# Fitting a nanobody to the loops of a DUF1937 protein

How do you grip a surface where greasy side chains, acidic groups and bare backbone sit side by side? This site on a DUF1937 family protein from Azospirillum mixes all three across its loops and helices. A binder has to bury the hydrophobic parts without leaving polar groups short of partners.

The target sequence: MSFWYLATPYSLYAGGIDAAFRAACEQAAILLRSGIAVLSPIAHSHPISIHGGIDPLSHAIWLKADAPFMAAANGLIVCKLPGWTESYGVAEEIKAFEAMGKRVHYMQPGVVPAALLPDPEVLTATTCPLEMLG

The starting nanobody: QVQLQESGGGLVQAGGSLRLSCAASGTFFRIAIAGWYRQAPGKEREFVAAIDRGGLTFYADSVKGRFTISRDNAKNTVYLQMNSLKPEDTAVYYCAVKALDLGGRREGFYWGQGTQVTVSS

In silico complex, binder last:
């Protein structure tokens, strides 16, 4: 079983980082409802920062914490929420996944990437990895 | 480029108060998240407090209830009000920000040079 890593902007998001967290959760939920396993690093890290008192500015802590998840992920899904092109974190995630030779898919908010959706002609296939079902 | 200048440090008696300021300057920038770190002699730099553009605040457990972070977006200035100071708060305090440099079109991370806070018993 594998999963996709969901990249969304955080610090530059309109309305602040709580709004960024909610948007990340909303996009992750859309993917999950479509049968696509995803991990949103923001959905993971934001409540830990809030309730665990971990530094929201520290790239070092979160880069180290995220590295095993990025390594285990099948590839990257970049959601084009406002601020995604200016986001340092999103840019670094794209570079990392490209350097690993892993696929990067782009999505408009609310729109599941067509490449990840199940192929109707192959509905009885049961041995494909999750990334191949899309 | 964004440049950060801390001020307001100094010597204070235990139980006293200090207010640190961090003024950000430069052209074509916007601060997303700003914060304070501190480093005592022989120790690693540690997180103190942060505030995002919407006013959401974060504090290290060691300063909760005693320190208050705030920002004035019109002045591009971040403040740290430090009350009930203890000798353990003695450190160099550094301002840090994540800011969008509109000339570079991507957010960057910037540090100040630090201001000394000394709390005597």
């Amino acid at each position: 079983m594998s999963f996709w890593y969901l990249a969304t902007p955080y610090s530059l998001y309109a309305g602040g980082i709580d709004a960024a967290f909610r948007a990340a959760c909303e996009q992750a939920a859309i993917l999950l409802r479509s049968g696509i396993a995803v991990l949103s690093p923001i959905a993971h890290s934001h409540p830990i920062s809030i309730h665990g008192g971990i530094d929201p500015l520290s790239h070092a802590i979160w880069l180290k914490a995220d590295a095993p998840f990025m390594a285990a992920a099948n590839g990257l899904i970049v959601c084009k929420l406002p601020g995604w092109t200016e986001s340092y974190g999103v840019a670094e995630e794209i570079k990392a996944f490209e350097a690993m030779g892993k696929r990067v898919h782009y999505m408009q908010p609310g729109v599941v990437p067509a490449a990840l959706l199940p192929d109707p002609e192959v509905l009885t296939a049961t041995t494909c990895p999750l990334e191949m079902l899309g | 480029q964004v440049q950060l200048q801390e001020s307001g440090g100094g010597l204070v008696q235990a139980g006293g108060s200090l207010r640190l300021s961090c003024a950000a300057s430069g052209t074509f920038f916007r601060i997303a998240i700003a914060g304070w770190y501190r480093q005592a002699p022989g120790k690693e730099r540690e997180f103190v407090a942060a505030i995002d553009r919407g006013g959401l605040t974060f504090y290290a457990d060691s300063v909760k209830g005693r320190f208050t972070i705030s920002r004035d977006n019109a002045k591009n200035t971040v403040y740290l009000q430090m009350n009930s100071l203890k000798p353990e708060d003695t450190a160099v305090y550094y301002c840090a920000v994540k800011a969008l440099d509109l000339g570079g079109r991507r957010e960057g991370f910037y540090w100040g040079q630090g201001t000394q806070v000394t709390v005597s018993s």

Every structure and binding effect here is computed, not measured. Numbering runs sequentially along each chain, without an antibody scheme.

At the start, the binder's CDR2 loop and neighboring framework cover target Ile17, Asp55 and Pro56. CDR1 meets target Ser11 and Leu57, while CDR3 reaches Leu12, Leu57 and Glu86. Each step is built on, and compared with, the best design so far.

## Step 1: Position 59

Is the binder predicted to hold the target less or more avidly after changing tyrosine 59 to leucine?

Prediction: About equally avidly.

Binder Tyr59 only grazes target Gly53, and leucine finds no lasting contact, so there seems little to lose. The tyrosine stays.

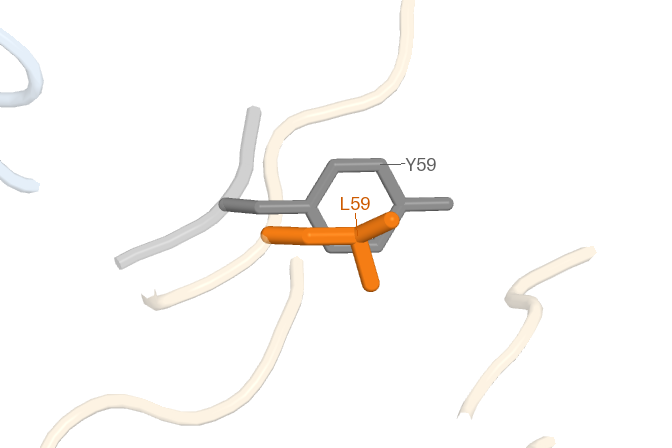
Tyrosine 59 to leucine, with the old side chain gray and the new one orange; target residues, blue in other close-ups, are too distant to appear. Only one of the repeated predictions is pictured each time, with dashes for its possible hydrogen bonds; the description keeps to bonds found in a majority of the models.

## Step 2: Position 98

If we change lysine 98 to arginine, does predicted binding go down?

Prediction: No, it goes up.

In CDR3, lysine rests against target Leu57. Arginine hydrogen-bonds to that residue's backbone and reaches target His59. Its broad guanidinium group probably gains enough to outweigh a few contacts lost elsewhere. Arg98 is carried forward.

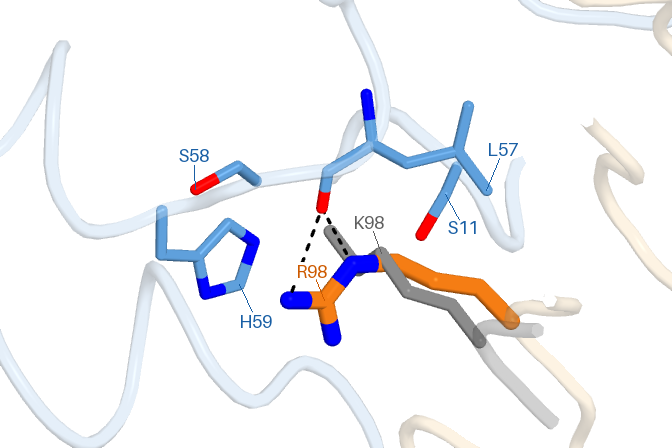
Lysine 98 to arginine, beside target Ser11, Leu57, Ser58 and His59.

## Step 3: Position 106

Does changing arginine 106 to histidine tighten modelled binding?

Prediction: No, it is essentially unchanged.

This CDR3 arginine now only brushes target Glu86 and Ala91, and histidine likewise skims Glu86. The positive charge appears to add little. The mutation is set aside.

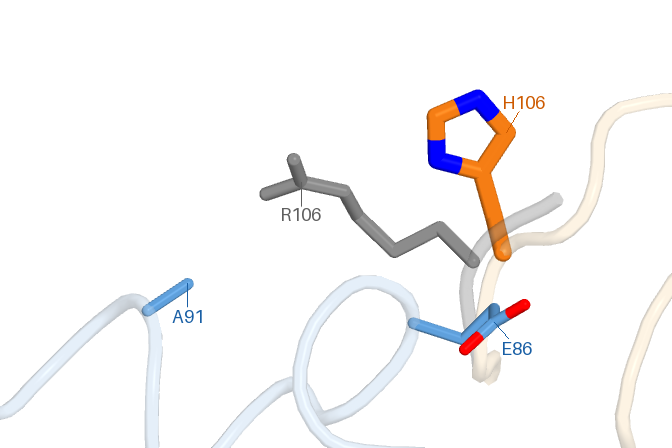
Arginine 106 to histidine, near target Glu86 and Ala91.

## Step 4: Position 52

Is changing aspartate 52 to proline expected to let the binder engage more strongly?

Prediction: No, far less strongly.

Asp52 in CDR2 lies against target Ile17 and hydrogen-bonds to its backbone. Proline cannot supply that bond and constrains the loop, either of which may explain why the variant cannot be placed reliably. Asp52 stays.

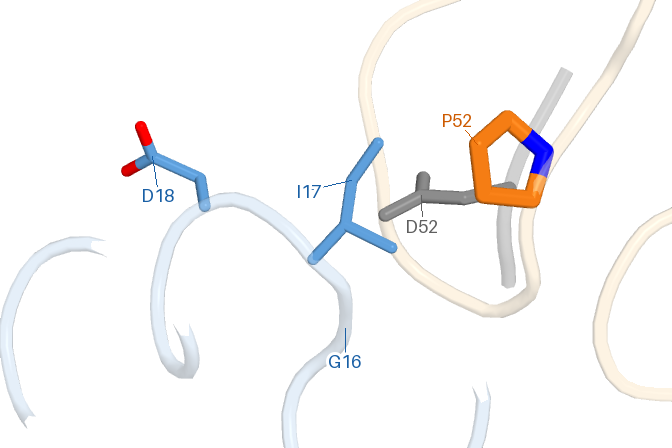
Aspartate 52 to proline, with target Gly16, Ile17 and Asp18.

## Step 5: Position 59

What is the computed effect on binding of tyrosine 59 to phenylalanine?

Prediction: Neutral.

With or without its hydroxyl, this CDR2 ring hardly reaches target Gly53. Packing shifts around binder Ile33 and Tyr37 without net benefit, and Tyr59 remains.

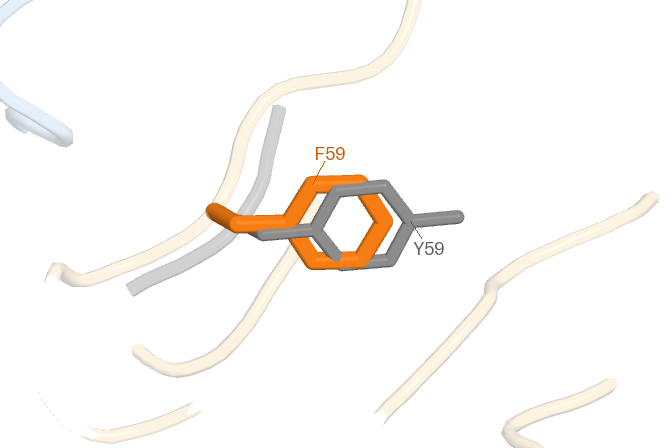
Tyrosine 59 to phenylalanine, with no target residue close enough to draw.

## Step 6: Positions 30, 33, 52 and 105

Is binding predicted to be less or more avid with arginine 30 to serine, isoleucine 33 to proline, aspartate 52 to arginine and arginine 105 to glutamate?

Prediction: Far less avid.

No trustworthy complex emerges. Binder Arg30 and Arg105 have little contact to lose, but Ile33 covers target Pro56 and Leu57, and Asp52 bonds to target Ile17. Those two losses are plausible causes, though neither is isolated. All four mutations are dropped.

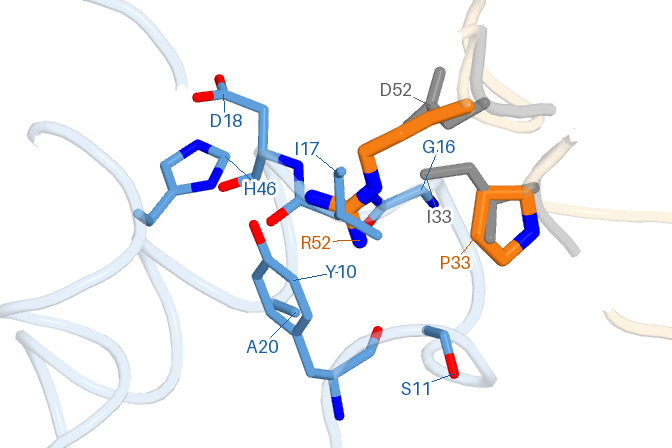
Aspartate 52 to arginine and isoleucine 33 to proline, overlaid on the earlier pose near target Tyr10, Ser11, Ile17 and Asp18.

## Step 7: Position 97

If we introduce valine 97 to isoleucine, does modelled binding drop?

Prediction: No, it holds steady.

Both side chains, at the base of CDR3, make only glancing contact with target Leu57. The extra carbon apparently buries nothing useful, and Val97 stays.

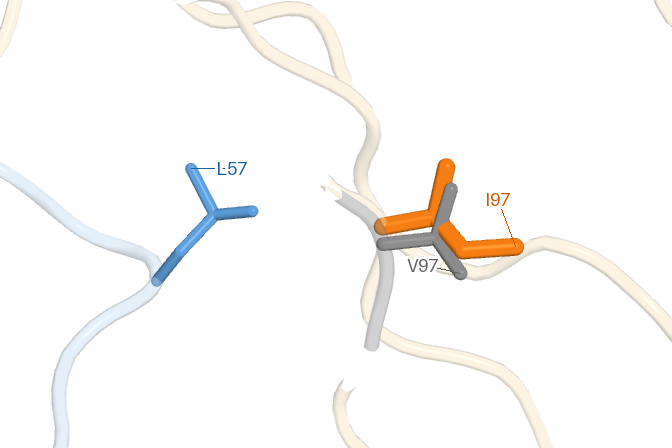
Valine 97 to isoleucine, near target Leu57.

## Step 8: Positions 58 and 105

Do phenylalanine 58 to leucine and arginine 105 to glycine together tighten predicted binding?

Prediction: Yes, it is tighter.

In CDR2, Phe58 touches target Ile17, Ser49, Ile50 and Pro56. The smaller leucine settles against Ile50, Gly53 and Pro56, while binder Ile33 picks up target Ile17. Binder position 105 only skims target Glu86 either way. This step cannot divide the credit, and both mutations go forward.

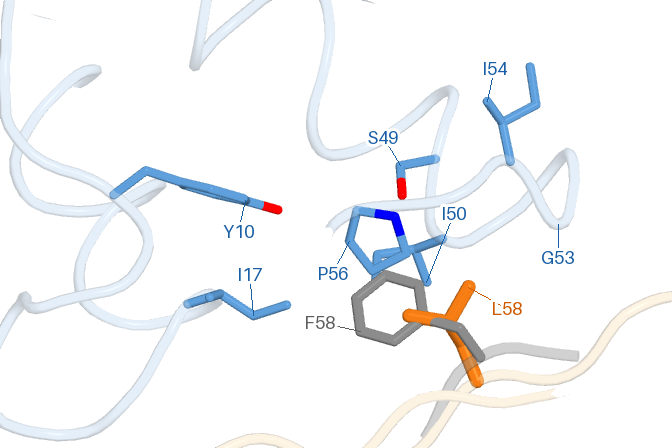
Phenylalanine 58 to leucine, among target Ile17, Ser49, Ile50, Gly53 and Pro56.

## Step 9: Positions 52 and 96

Will aspartate 52 to glutamate with alanine 96 to serine strengthen the modelled interaction?

Prediction: No, it is much weaker.

Glutamate keeps the bond to target Ile17's backbone, and binder position 96 stays at the fringe of target Leu57, so the direct contacts do not explain the drop. Binder Ile33 does lose target Ile17 and Pro56. Perhaps the longer acid shifts the fit, but the serine could also contribute. Neither is kept.

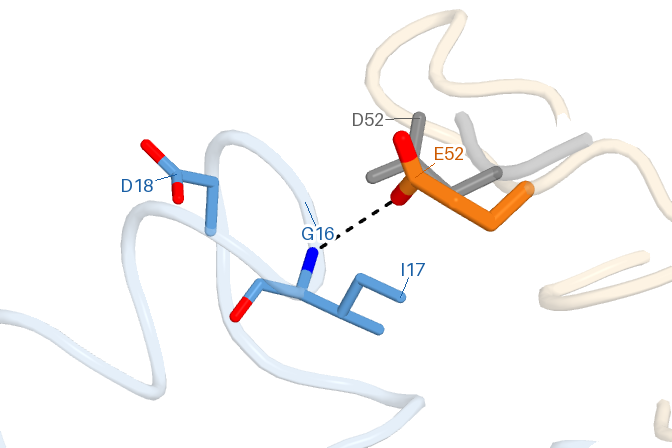
Aspartate 52 to glutamate, beside target Gly16, Ile17 and Asp18.

## Step 10: Position 35

What is the predicted effect on binding of glycine 35 to aspartate?

Prediction: Strongly negative.

Binder Gly35 sits just within reach of target Leu57, and the variant has no dependable binding geometry. Aspartate probably forces bulk and charge into a tight, hydrophobic space. Gly35 stays.

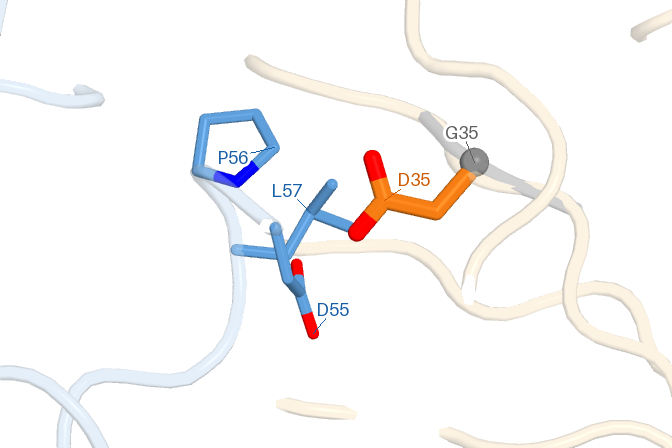
Glycine 35 to aspartate, overlaid on the earlier pose near target Asp55, Pro56 and Leu57.

## Step 11: Position 53

Should we expect less or more avid binding from arginine 53 to glutamine?

Prediction: More avid.

By now this CDR2 arginine only brushes target Leu12. Glutamine hydrogen-bonds to the backbone of target Tyr13, suggesting that a shorter, neutral amide better matches this loop. Gln53 joins the best design so far.

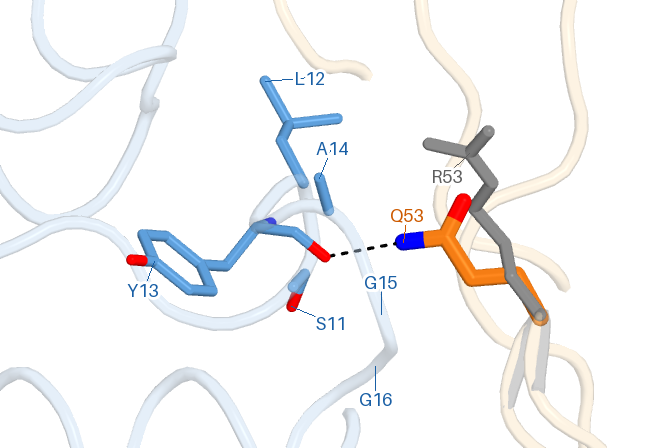
Arginine 53 to glutamine, along target Ser11 through Gly16.

## Step 12: Position 28

If we change phenylalanine 28 to aspartate, does computed binding fall?

Prediction: No, it stays about level.

Neither residue at this CDR1 position holds on to the target, and contacts gained and lost elsewhere seem to balance. Phe28 is retained.

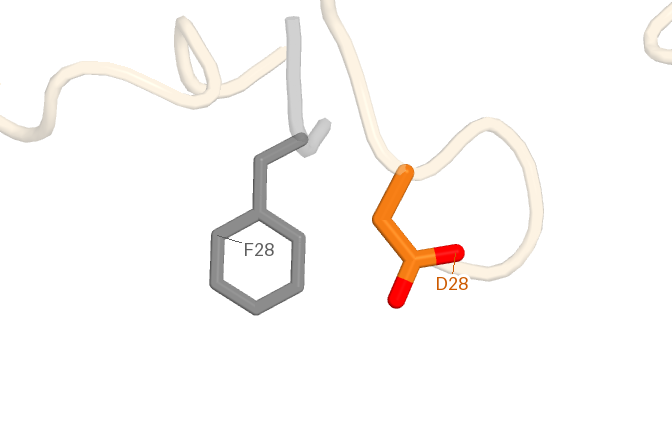
Phenylalanine 28 to aspartate, with the old binder overlaid on the new pose and no target residue in range.

## Step 13: Position 58

Does changing leucine 58 to histidine give tighter predicted binding?

Prediction: No, it is far weaker.

Binder Leu58 now fits against target Ser49, Ile50, Gly53 and Pro56. Histidine adds a hydrogen bond to Ser49 but loses Gly53. That bond probably cannot repay the cost of burying a polar ring against a largely nonpolar patch. Leu58 stays.

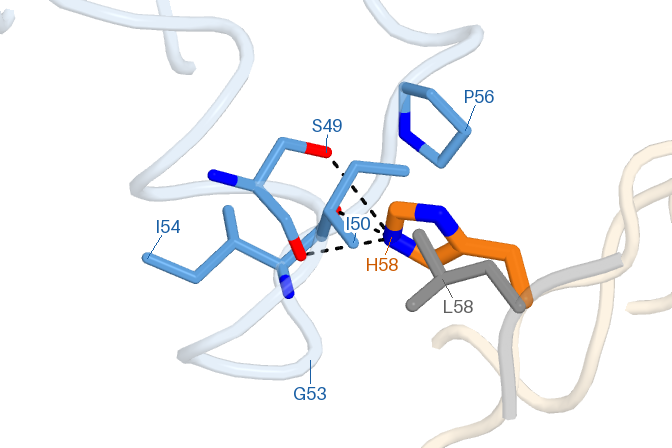
Leucine 58 to histidine, facing target Ser49, Ile50, Gly53 and Pro56.

## Step 14: Positions 52 and 98

Will aspartate 52 to threonine plus arginine 98 to lysine make the modelled binder engage more strongly?

Prediction: No, much less strongly.

The pair replaces side chains that bond to the target backbone at Ile17 and Leu57, and no convincing pose is found. Lysine is already the poorer choice in step 2, so threonine's own cost is unknown. Both are discarded.

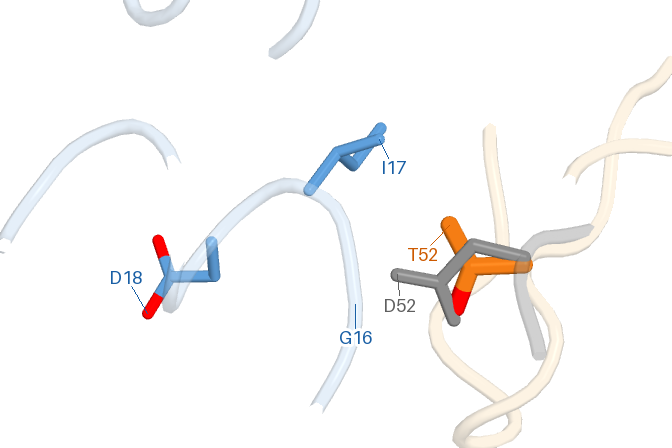
Aspartate 52 to threonine, overlaid on the earlier pose beside target Gly16, Ile17 and Asp18.

## Step 15: Position 58

What is the expected effect on binding of leucine 58 to phenylalanine?

Prediction: Negative.

The restored ring regains target Ile17 but gives up Gly53, and binder Ile33 loses target Pro56. This reversal isolates one mutation from step 8 and suggests that a compact aliphatic side chain fits better than a ring. Leu58 remains.

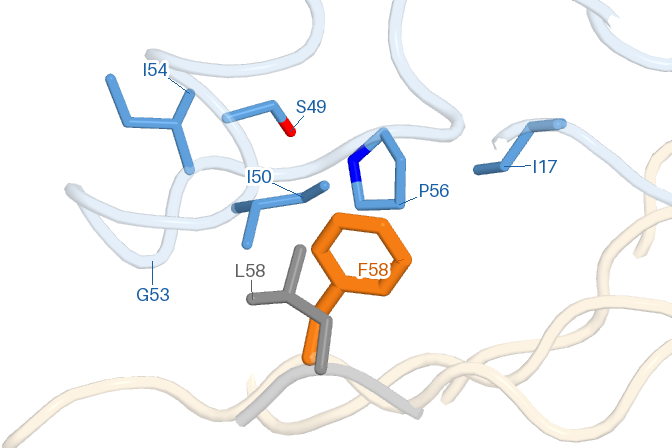
Leucine 58 to phenylalanine, with target Ile17, Ser49, Ile50, Gly53 and Pro56.

## Step 16: Positions 28, 32, 100 and 106

Is predicted binding less or more avid with phenylalanine 28 to aspartate, alanine 32 to glycine, leucine 100 to valine and arginine 106 to histidine?

Prediction: More avid.

Binder Asp28 makes no lasting contact, and Gly32 eases away from target Leu12. Val100 keeps leucine's contacts with target Leu12 and Glu86, and His106 settles against Glu86. Meanwhile, binder Arg30 forms a salt bridge with that glutamate, and binder Ile33 bonds backbone to backbone with target Ser11.

Smaller side chains may let CDR1 seat more closely. The mutations at 28 and 106 are neutral alone in earlier steps, but no single change can be credited here. All four go forward.

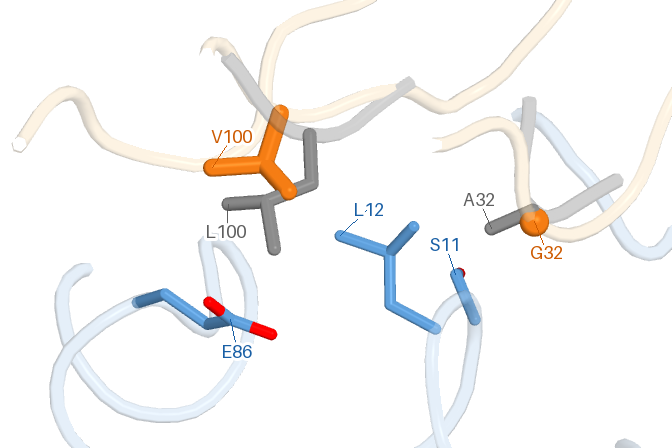
Leucine 100 to valine and alanine 32 to glycine, near target Ser11, Leu12 and Glu86.

## Step 17: Position 33

If we introduce isoleucine 33 to serine, does predicted binding go down?

Prediction: Yes, it drops sharply.

In CDR1, Ile33 spans target Ser11, Ile17, Pro56 and Leu57. Serine adds a hydrogen bond to Ser11's backbone but lets go of Ile17 and Pro56. The lost hydrophobic burial likely outweighs that bond. Ile33 stays.

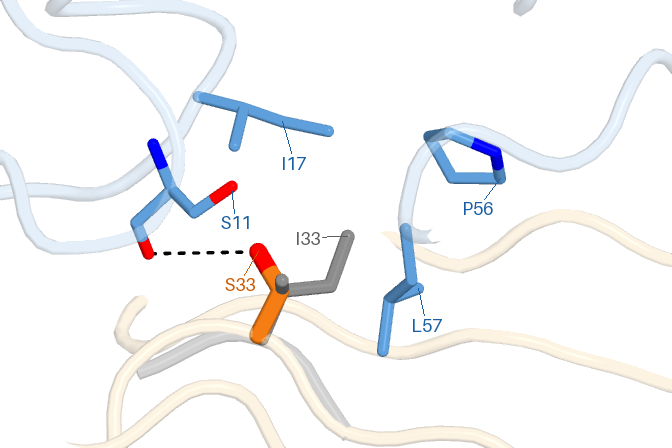
Isoleucine 33 to serine, among target Ser11, Ile17, Pro56 and Leu57.

## Step 18: Position 109

Does changing phenylalanine 109 to tryptophan tighten computed binding?

Prediction: No, it is much weaker.

Phe109 in CDR3 lies against target Leu57 and Ser58. Tryptophan keeps only Leu57, and binder Phe47 and Ala50 lose target Pro56, as though the larger ring wedges the surfaces apart. Phe109 is kept.

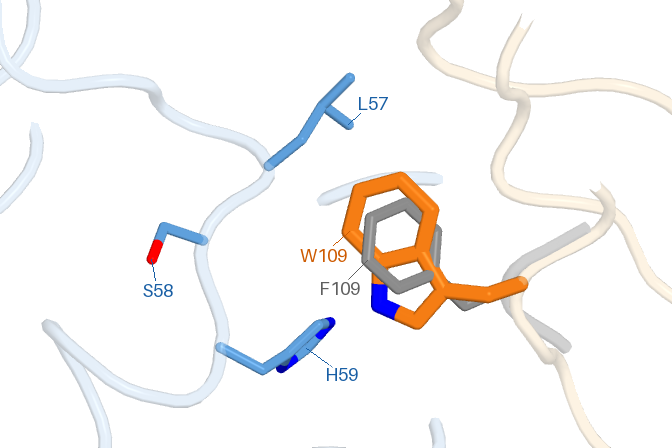
Phenylalanine 109 to tryptophan, beside target Leu57, Ser58 and His59.

## What this target wants

The best design overall comes from step 16 and is predicted to bind far better than the start, with a confidently modelled interface. It carries Asp28, Gly32, Gln53, Leu58, Arg98, Val100, Gly105 and His106.

Its sequence: QVQLQESGGGLVQAGGSLRLSCAASGTDFRIGIAGWYRQAPGKEREFVAAIDQGGLTLYADSVKGRFTISRDNAKNTVYLQMNSLKPEDTAVYYCAVRAVDLGGGHEGFYWGQGTQVTVSS

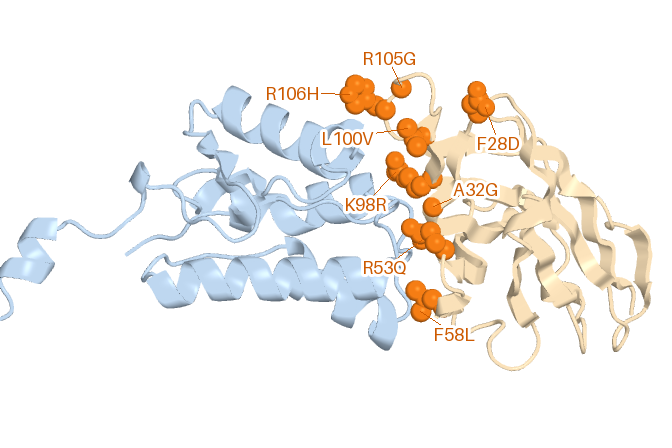
The final complex, with the target pale blue, the binder pale orange and side chains that differ from the start as orange spheres.

The predictions favor well-sized hydrophobic side chains over target Ile17, Ile50, Pro56 and Leu57: isoleucine at binder position 33, leucine at 58 and phenylalanine at 109. Around these, they favor polar groups that reach the target's backbone, with binder Asp52 bonding to Ile17, Gln53 to Ser11 and Tyr13, and Arg98 to Leu57.

In the final model, binder Tyr37 and Phe47 also meet target Asp55, while Arg30 and Glu107 hold the region around target Leu12 and Glu86, though none is tested alone. Binder positions 28, 59, 97 and 106 tolerate the single mutations tried.

The predictions argue against proline at binder position 52, aspartate at 35 and bulkier rings at 58 or 109. They also disfavor trading hydrophobic fit at 33 or 58 for a polar side chain, even one that gains a hydrogen bond.